Designing a minibinder against a Marasmiineae Tat pathway signal sequence protein

One glutamate stood out at this site: it sat on a helix of the target, where a lysine, a tyrosine and an isoleucine of the starting binder converged on it. The target was a Tat pathway signal sequence protein from Marasmiineae, possibly a single domain of it, and the binder was a 69-residue helical miniprotein. All the structures and binding effects described here were computed, and none should be taken as a laboratory result.

The target sequence: MYVLAPAQDAIRYETIKFHSGFGSDLPIYDQPPSPEVDAAWESLYEFALNKVPRNEAALMANKTYPILGEEDHYMIALDVFHELHCLNEMRKAMYPEYYPVTDEGIHTPHMRHCISSLRQSIACSADITPIVWQWSERSQAAKERSDVVHSCRDFQKLKSWAENHFVPLQQNMSVYIEDDLEIPTFR

The starting binder: SFAMLIFYGGLDPEAAAKQYVRESVESAKKLSGGKMTTAEALEKLIEIFEKYSHKMRKAVAERALAELQ

This is the structural model for those sequences.
């Protein structure tokens, strides 16, 4: 028996050469803080609350809650967006002069949660891309290279799936919704 | 938290966008060394929000710019 992941059919693979994040190889995400850098990062997870129809929600491993005002649909979020949000929060913590330090600081339950989630996700995905060493004439040494070609899930297709399933309406989580969704124990 | 991001914006998206735009104007002006006016900052932010598809923030910034003119 197979537990449905609603975004499964949106998974595609592509080949991407990673940026080093040094020198001129510095995409927008790696630049010093600015409104444009923030807009770029937040765009990665702007469609984070998604809806799926009841027939798909009933096939998931865990029960979830219906959408207020659209109770034949149920709420989910893809963990990749949660993880990118966590990483962006960690990035902001590196720049306290630009991002005001809250009274929570950087040693908070929220920050520990972010680190824990990222550790688990990285280990779960277990990227096996070989990091290599190549002779550098400048350094007169073999230098580590991780800015190499990776086999990746096509993130833009997953983001498009999330946009097409986005919940744009306000959700009041204090509203009780009586619901009879049952999750199969084994199927 | 991620949950607060999802639910906070869902509770009052316009108020959240207004606060974000105000803070972004302040950041843009600070980065310019004070040389950028509020109207100039809003014009740049509108382009940025369009580029990255931040529809509510763009709408709020457009309204704020129109109120200055």

That glutamate was the target's E36, and it faced the binder's third helix. The binder's second helix lay against target E42 and Y98, while its first helix and the following loop reached target A48, H82, H85 and Q170. Each variant carried replacements in the binder and was compared with the incumbent, the best design up to that point.

1. We began with I to Y at position 48, in the third helix, where the isoleucine packed against the target's E36. The predicted effect was negative. The variant could not be placed on the target with confidence, so there were no new contacts to inspect. Perhaps a long phenolic side chain did not fit a space that suited a compact, branched one.

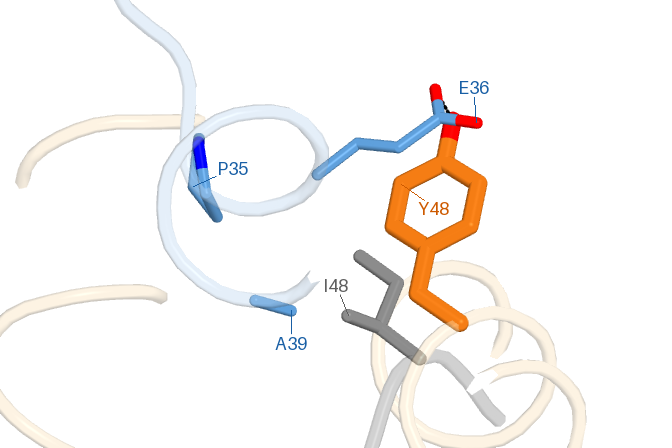
I to Y at position 48, near target P35, E36 and A39, with the old side chain in gray, the new one in orange and the target's residues in blue. In every panel, a dashed line is a polar contact in that particular model; only those that persist from model to model count as bonds in the text.

2. Next came R to Y at position 57, in the fourth helix, where the arginine formed a salt bridge with target E42. Predicted binding was essentially unchanged, and the incumbent stayed. The tyrosine only grazed E42, while binder F2 picked up contact with target Y45. The salt bridge was apparently dispensable, as exposed ion pairs often are, since water competes for both charges.

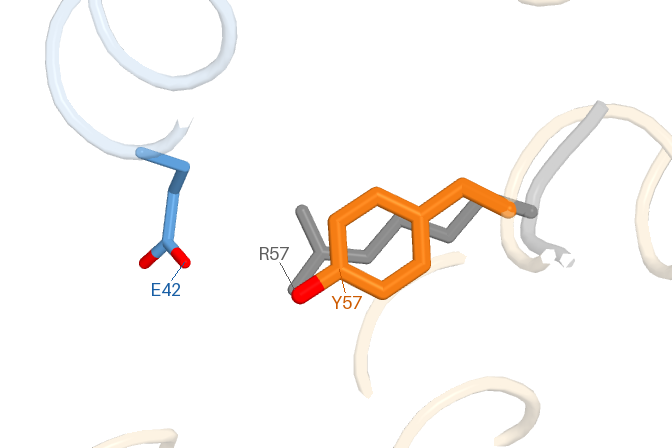
R to Y at position 57, shown with target E42.

3. This variant combined F to Y at position 2 with K to D at position 30. The phenylalanine, in the first helix, rested on target A48, F81, H82 and H85, and the lysine, in the second, brushed target E97. Together the replacements were expected to hurt. No reliable pose emerged. A partly buried hydroxyl could have been costly, as could an aspartate beside a glutamate, but the pair did not let us separate the two.

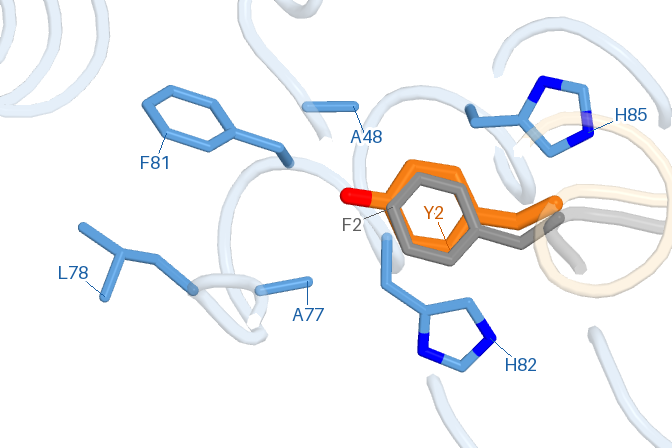
F to Y at position 2, shown with target A48, A77, L78, F81, H82 and H85.

4. Here L to R at position 11 went with L to F at position 31. L11, in the first loop, made a backbone hydrogen bond to target Q170, and L31, in the second helix, packed on target S34 and Y98. The combination was computed to be unfavorable, and its placement was uncertain. The ring may have crowded its neighbors, although the new charge in the loop could equally have been responsible.

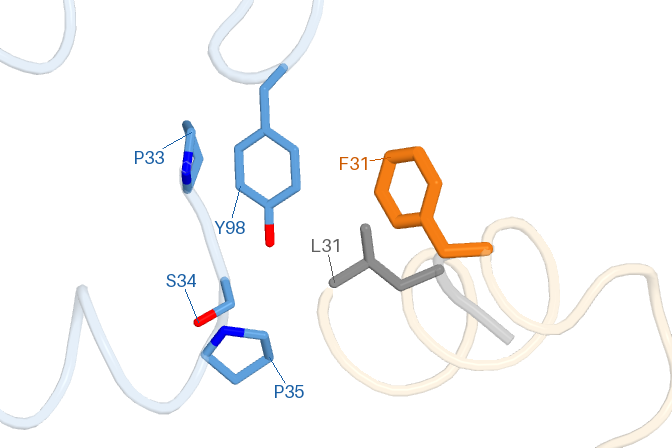
L to F at position 31, shown with target P33, S34, P35 and Y98.

5. We then saw L to M at position 11 alone, at the residue whose backbone bonded to target Q170. This was predicted to boost binding, and the variant became the incumbent. The methionine made only marginal contact with Q170, so the contacts did not explain the gain. A flexible, uncharged side chain may simply have let the loop settle more comfortably.

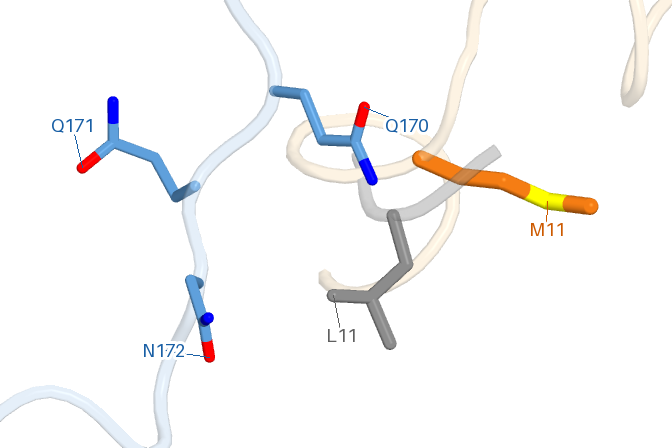
L to M at position 11, shown with target Q170, Q171 and N172.

6. The next replacement was F to H at position 2. In the incumbent, this phenylalanine packed on target A48, A77, H82 and H85, and its backbone hydrogen-bonded to H85. The variant was expected to be a weaker binder. The histidine kept no consistent contact with the target, and binder F7 now lay against H85. In this pose, the patch seemed to prefer a nonpolar ring to a smaller, polar one.

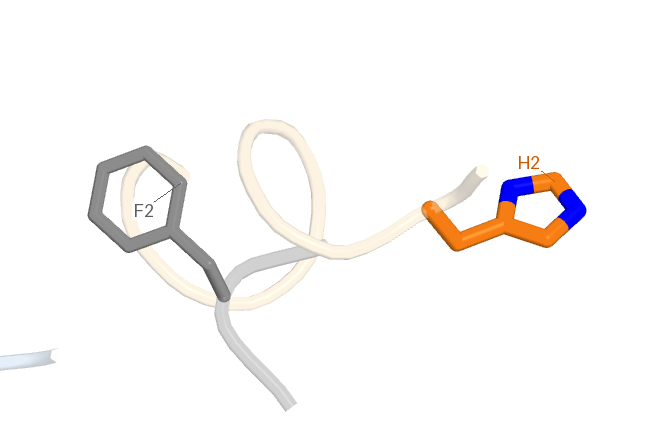
F to H at position 2, with the old binder laid onto the new pose and no target residue close enough to be drawn.

7. L to A at position 31 was paired with S to G at position 53. The leucine lay on target S34 and Y98, while the serine, in the loop after the third helix, hardly reached target E46. The predicted effect was strongly negative, with no trustworthy pose. Alanine would have given up most of the leucine's packing surface, though glycine could also have loosened the loop.

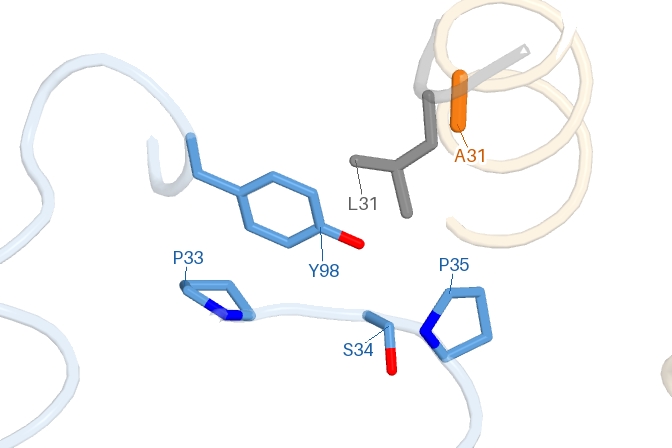
L to A at position 31, shown with target P33, S34, P35 and Y98.

8. G to M at position 10 altered the first loop, where the glycine lightly touched target Q170 and Q171. The replacement was predicted to diminish binding. The complex was no longer modelled with confidence. Glycine allows turns that other residues make poorly, and it fits where there is little room, so methionine may have strained the loop or collided with the target.

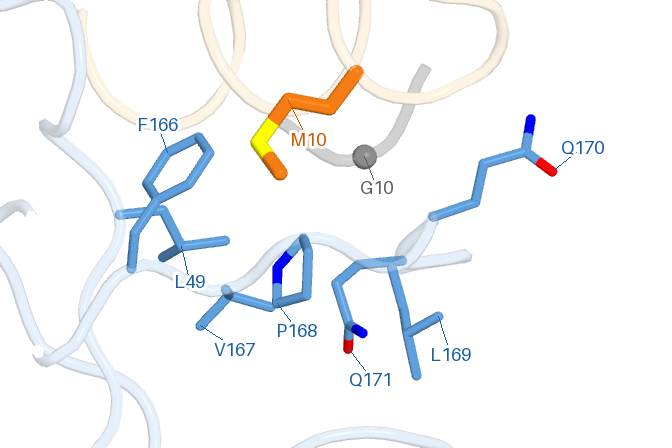
G to M at position 10, shown with target L49 and the stretch from F166 to Q171.

9. Then came Y to E at position 52, in the third helix. The tyrosine hydrogen-bonded to target E36 and packed on E36, A39 and A40. This was computed to be highly unfavorable, and no dependable pose was found. The likely reason was that glutamate offered neither a ring to cover the alanines nor a donor for E36, and it brought like charges together as well.

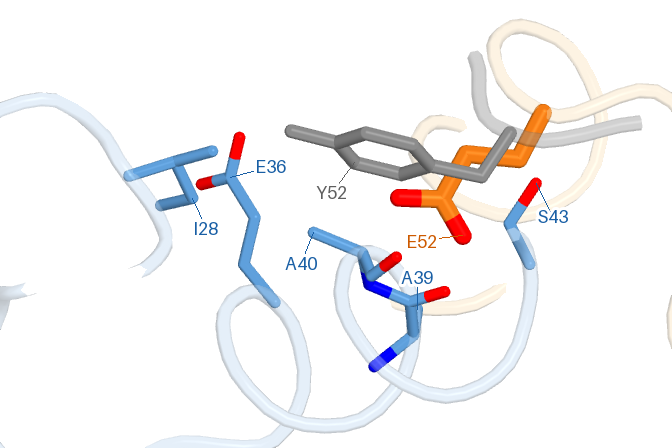
Y to E at position 52, with the variant laid onto the earlier design's pose beside target I28, E36, A39, A40 and S43.

10. Two neighbors changed together, K to R at position 30 and L to Y at position 31. The lysine hydrogen-bonded to the backbone of target E97, and the leucine still sat on target S34 and Y98. The pair was expected to hurt badly, and it left the binding mode unresolved. Predicted binding had now fallen with phenylalanine, alanine and tyrosine at position 31. That suggested a need for leucine's size and shape, although each had come with a second replacement.

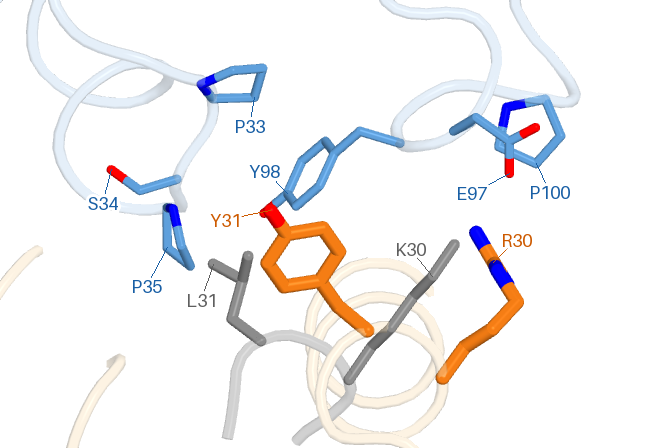
L to Y at position 31 and K to R at position 30, shown with target P33, S34, P35, E97, Y98 and P100.

11. This variant joined F to Q at position 2 with Y to M at position 52. The phenylalanine lay on the patch around target H82 and H85, and the tyrosine on target E36, A39 and A40. It was expected to be a much weaker binder. The model could not settle on a pose. Aromatic packing was removed from separate parts of the interface at once, and methionine could not donate the hydrogen bond to E36, but the share of each loss was unknown.

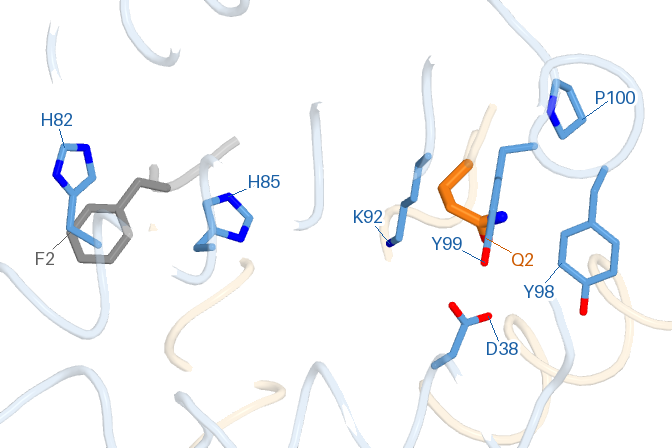
F to Q at position 2, with the variant laid onto the earlier design's pose beside target D38, H82, H85, K92, Y98, Y99 and P100.

12. Y to F at position 20 came with S to G at position 53. The tyrosine, in the second helix, packed on target E42 and hydrogen-bonded to it, and the serine skimmed target E46. The predicted effect was positive, and both replacements were carried forward with M11. The pose shifted, F20 packed on target D38, and G53 remained at the fringe of E46. Losing the hydroxyl may have freed the ring to move, or glycine may have eased the turn. Glycine was evidently acceptable here, which cast more suspicion on the alanine in variant 7.

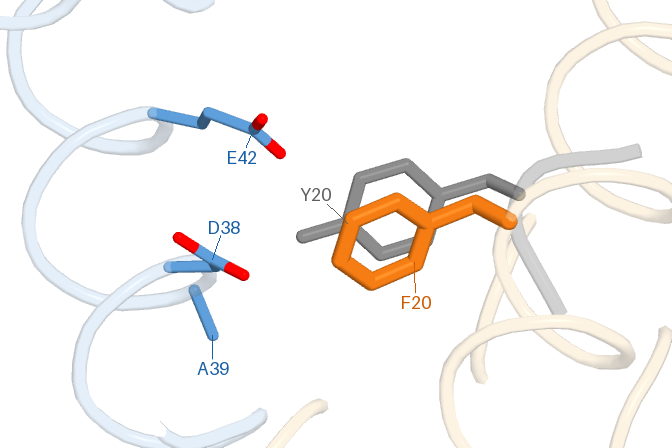
Y to F at position 20, shown with target D38, A39 and E42.

13. Next were F to N at position 2 and Y to K at position 52. By now the phenylalanine packed only on target H82, while the tyrosine kept its hold on target E36, A39 and A40 and made a backbone hydrogen bond to target S43. The combination was predicted to diminish binding sharply. It produced no convincing pose. Lysine could in principle have paired with E36, so charge alone seemed a poor substitute for the ring, though the asparagine may have contributed.

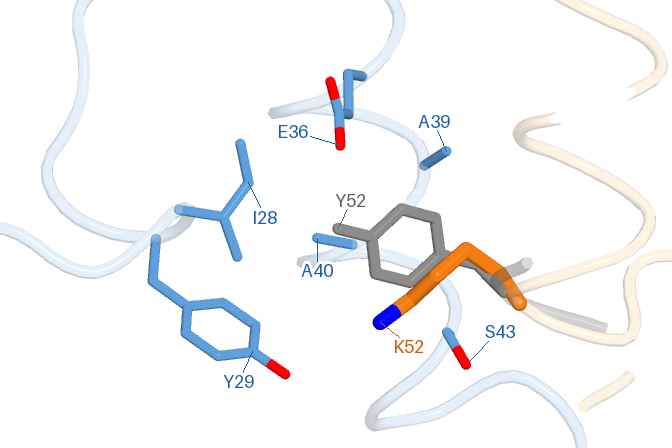
Y to K at position 52, with the variant laid onto the earlier design's pose beside target I28, Y29, E36, A39, A40 and S43.

14. H to N at position 54 was combined with R to P at position 57. The histidine, in the loop before the fourth helix, hydrogen-bonded to the backbone of target A39 and packed on target A39, E42 and S43, and the arginine paired with E42. This was computed to be highly favorable, and the variant took over as incumbent. N54 kept the hydrogen bond and the packing on A39, whereas P57 scarcely met target E46. The pose moved again: binder D12 gained contact with target Q170, and binder P13 with target F166 and P168. Binder S24 and L45 lost their packing on target P35, as did binder S27 on target Y98. Asparagine often caps a helix and proline suits its first turn, so they may have organized this corner, but neither was tested alone.

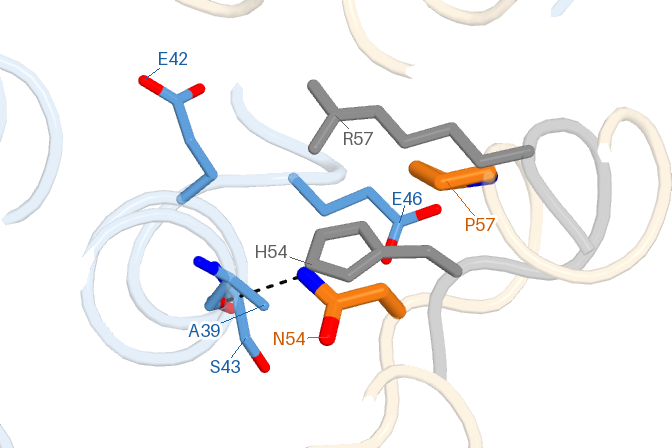
H to N at position 54 and R to P at position 57, shown with target A39, E42, S43 and E46.

15. S to A at position 1 accompanied P to V at position 57. The terminal serine hydrogen-bonded to target E89, and the proline lay at the edge of target E46. The predicted effect was very negative, and confidence in the pose was lost. Alanine had no hydroxyl to offer E89, and valine lacked proline's backbone constraint. Either could have mattered, and with so little contact at position 57, any effect there was probably one of shape.

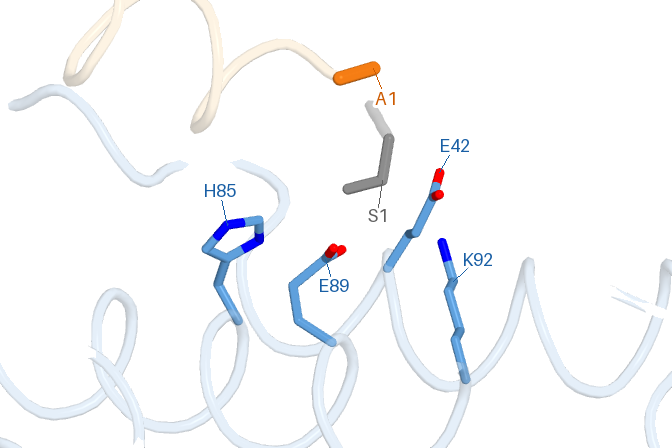
S to A at position 1, shown with target E42, H85, E89 and K92.

16. Another pair was F to R at position 2 and D to T at position 12. The phenylalanine now rested on target E46, and the aspartate, in the first loop, on target Q170. Predicted binding stayed about level, so neither replacement was kept. R2 found no lasting contact, T12 still packed on Q170, and in a shifted pose binder Y8 hydrogen-bonded to the backbone of target E46 and A48. Position 2 may have mattered less once it had left the histidine patch, or the new bonds may have compensated.

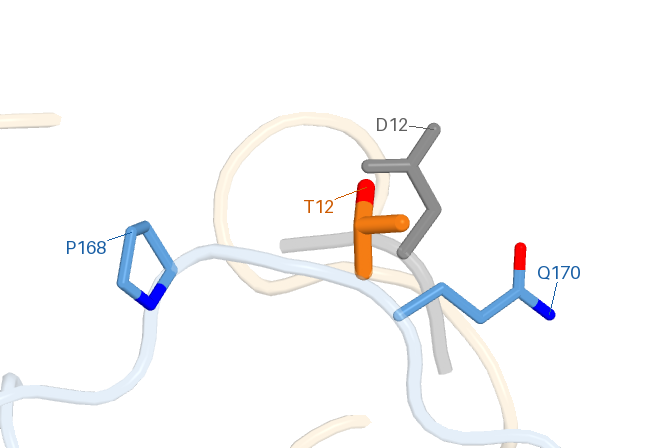
D to T at position 12, shown with target P168 and Q170.

The best design overall was variant 14, carrying M11, F20, G53, N54 and P57. It had a confidently modelled interface and was expected to be a far stronger binder than the starting design.

Its sequence: SFAMLIFYGGMDPEAAAKQFVRESVESAKKLSGGKMTTAEALEKLIEIFEKYGNKMPKAVAERALAELQ

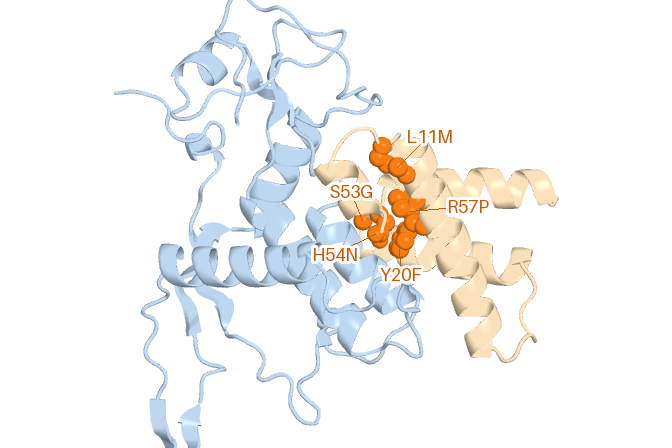
The final complex, with the target in pale blue, the binder in pale orange and the side chains that differ from the start as orange spheres.

What did this target want? Most consistently, the predictions favored tyrosine at binder position 52, covering the target helix around A40 and hydrogen-bonding to target E36, with a compact I48 and a positively charged K51 alongside. They also favored a medium-sized aliphatic residue, L31, against target S34 and Y98, and a nonpolar ring on the patch at target A48, A77 and H82, supplied first by binder F2 and finally by binder F7. In the final model, binder S1 bonded to target E89, binder P13 lay on target F166 and P168, and binder K55 and M56 made backbone hydrogen bonds to target E46, with K55 also pairing with target E163.

The predictions further favored glycine at binder position 10 and methionine at 11 near target Q170, as well as F20 together with G53, and N54 together with P57. Neither the salt bridge nor the side-chain hydrogen bond to target E42 needed to be preserved. They argued against bulk at binder positions 10 and 48, against giving up the tyrosine at 52 and, less certainly, against resizing L31 or dropping S1 and P57 together.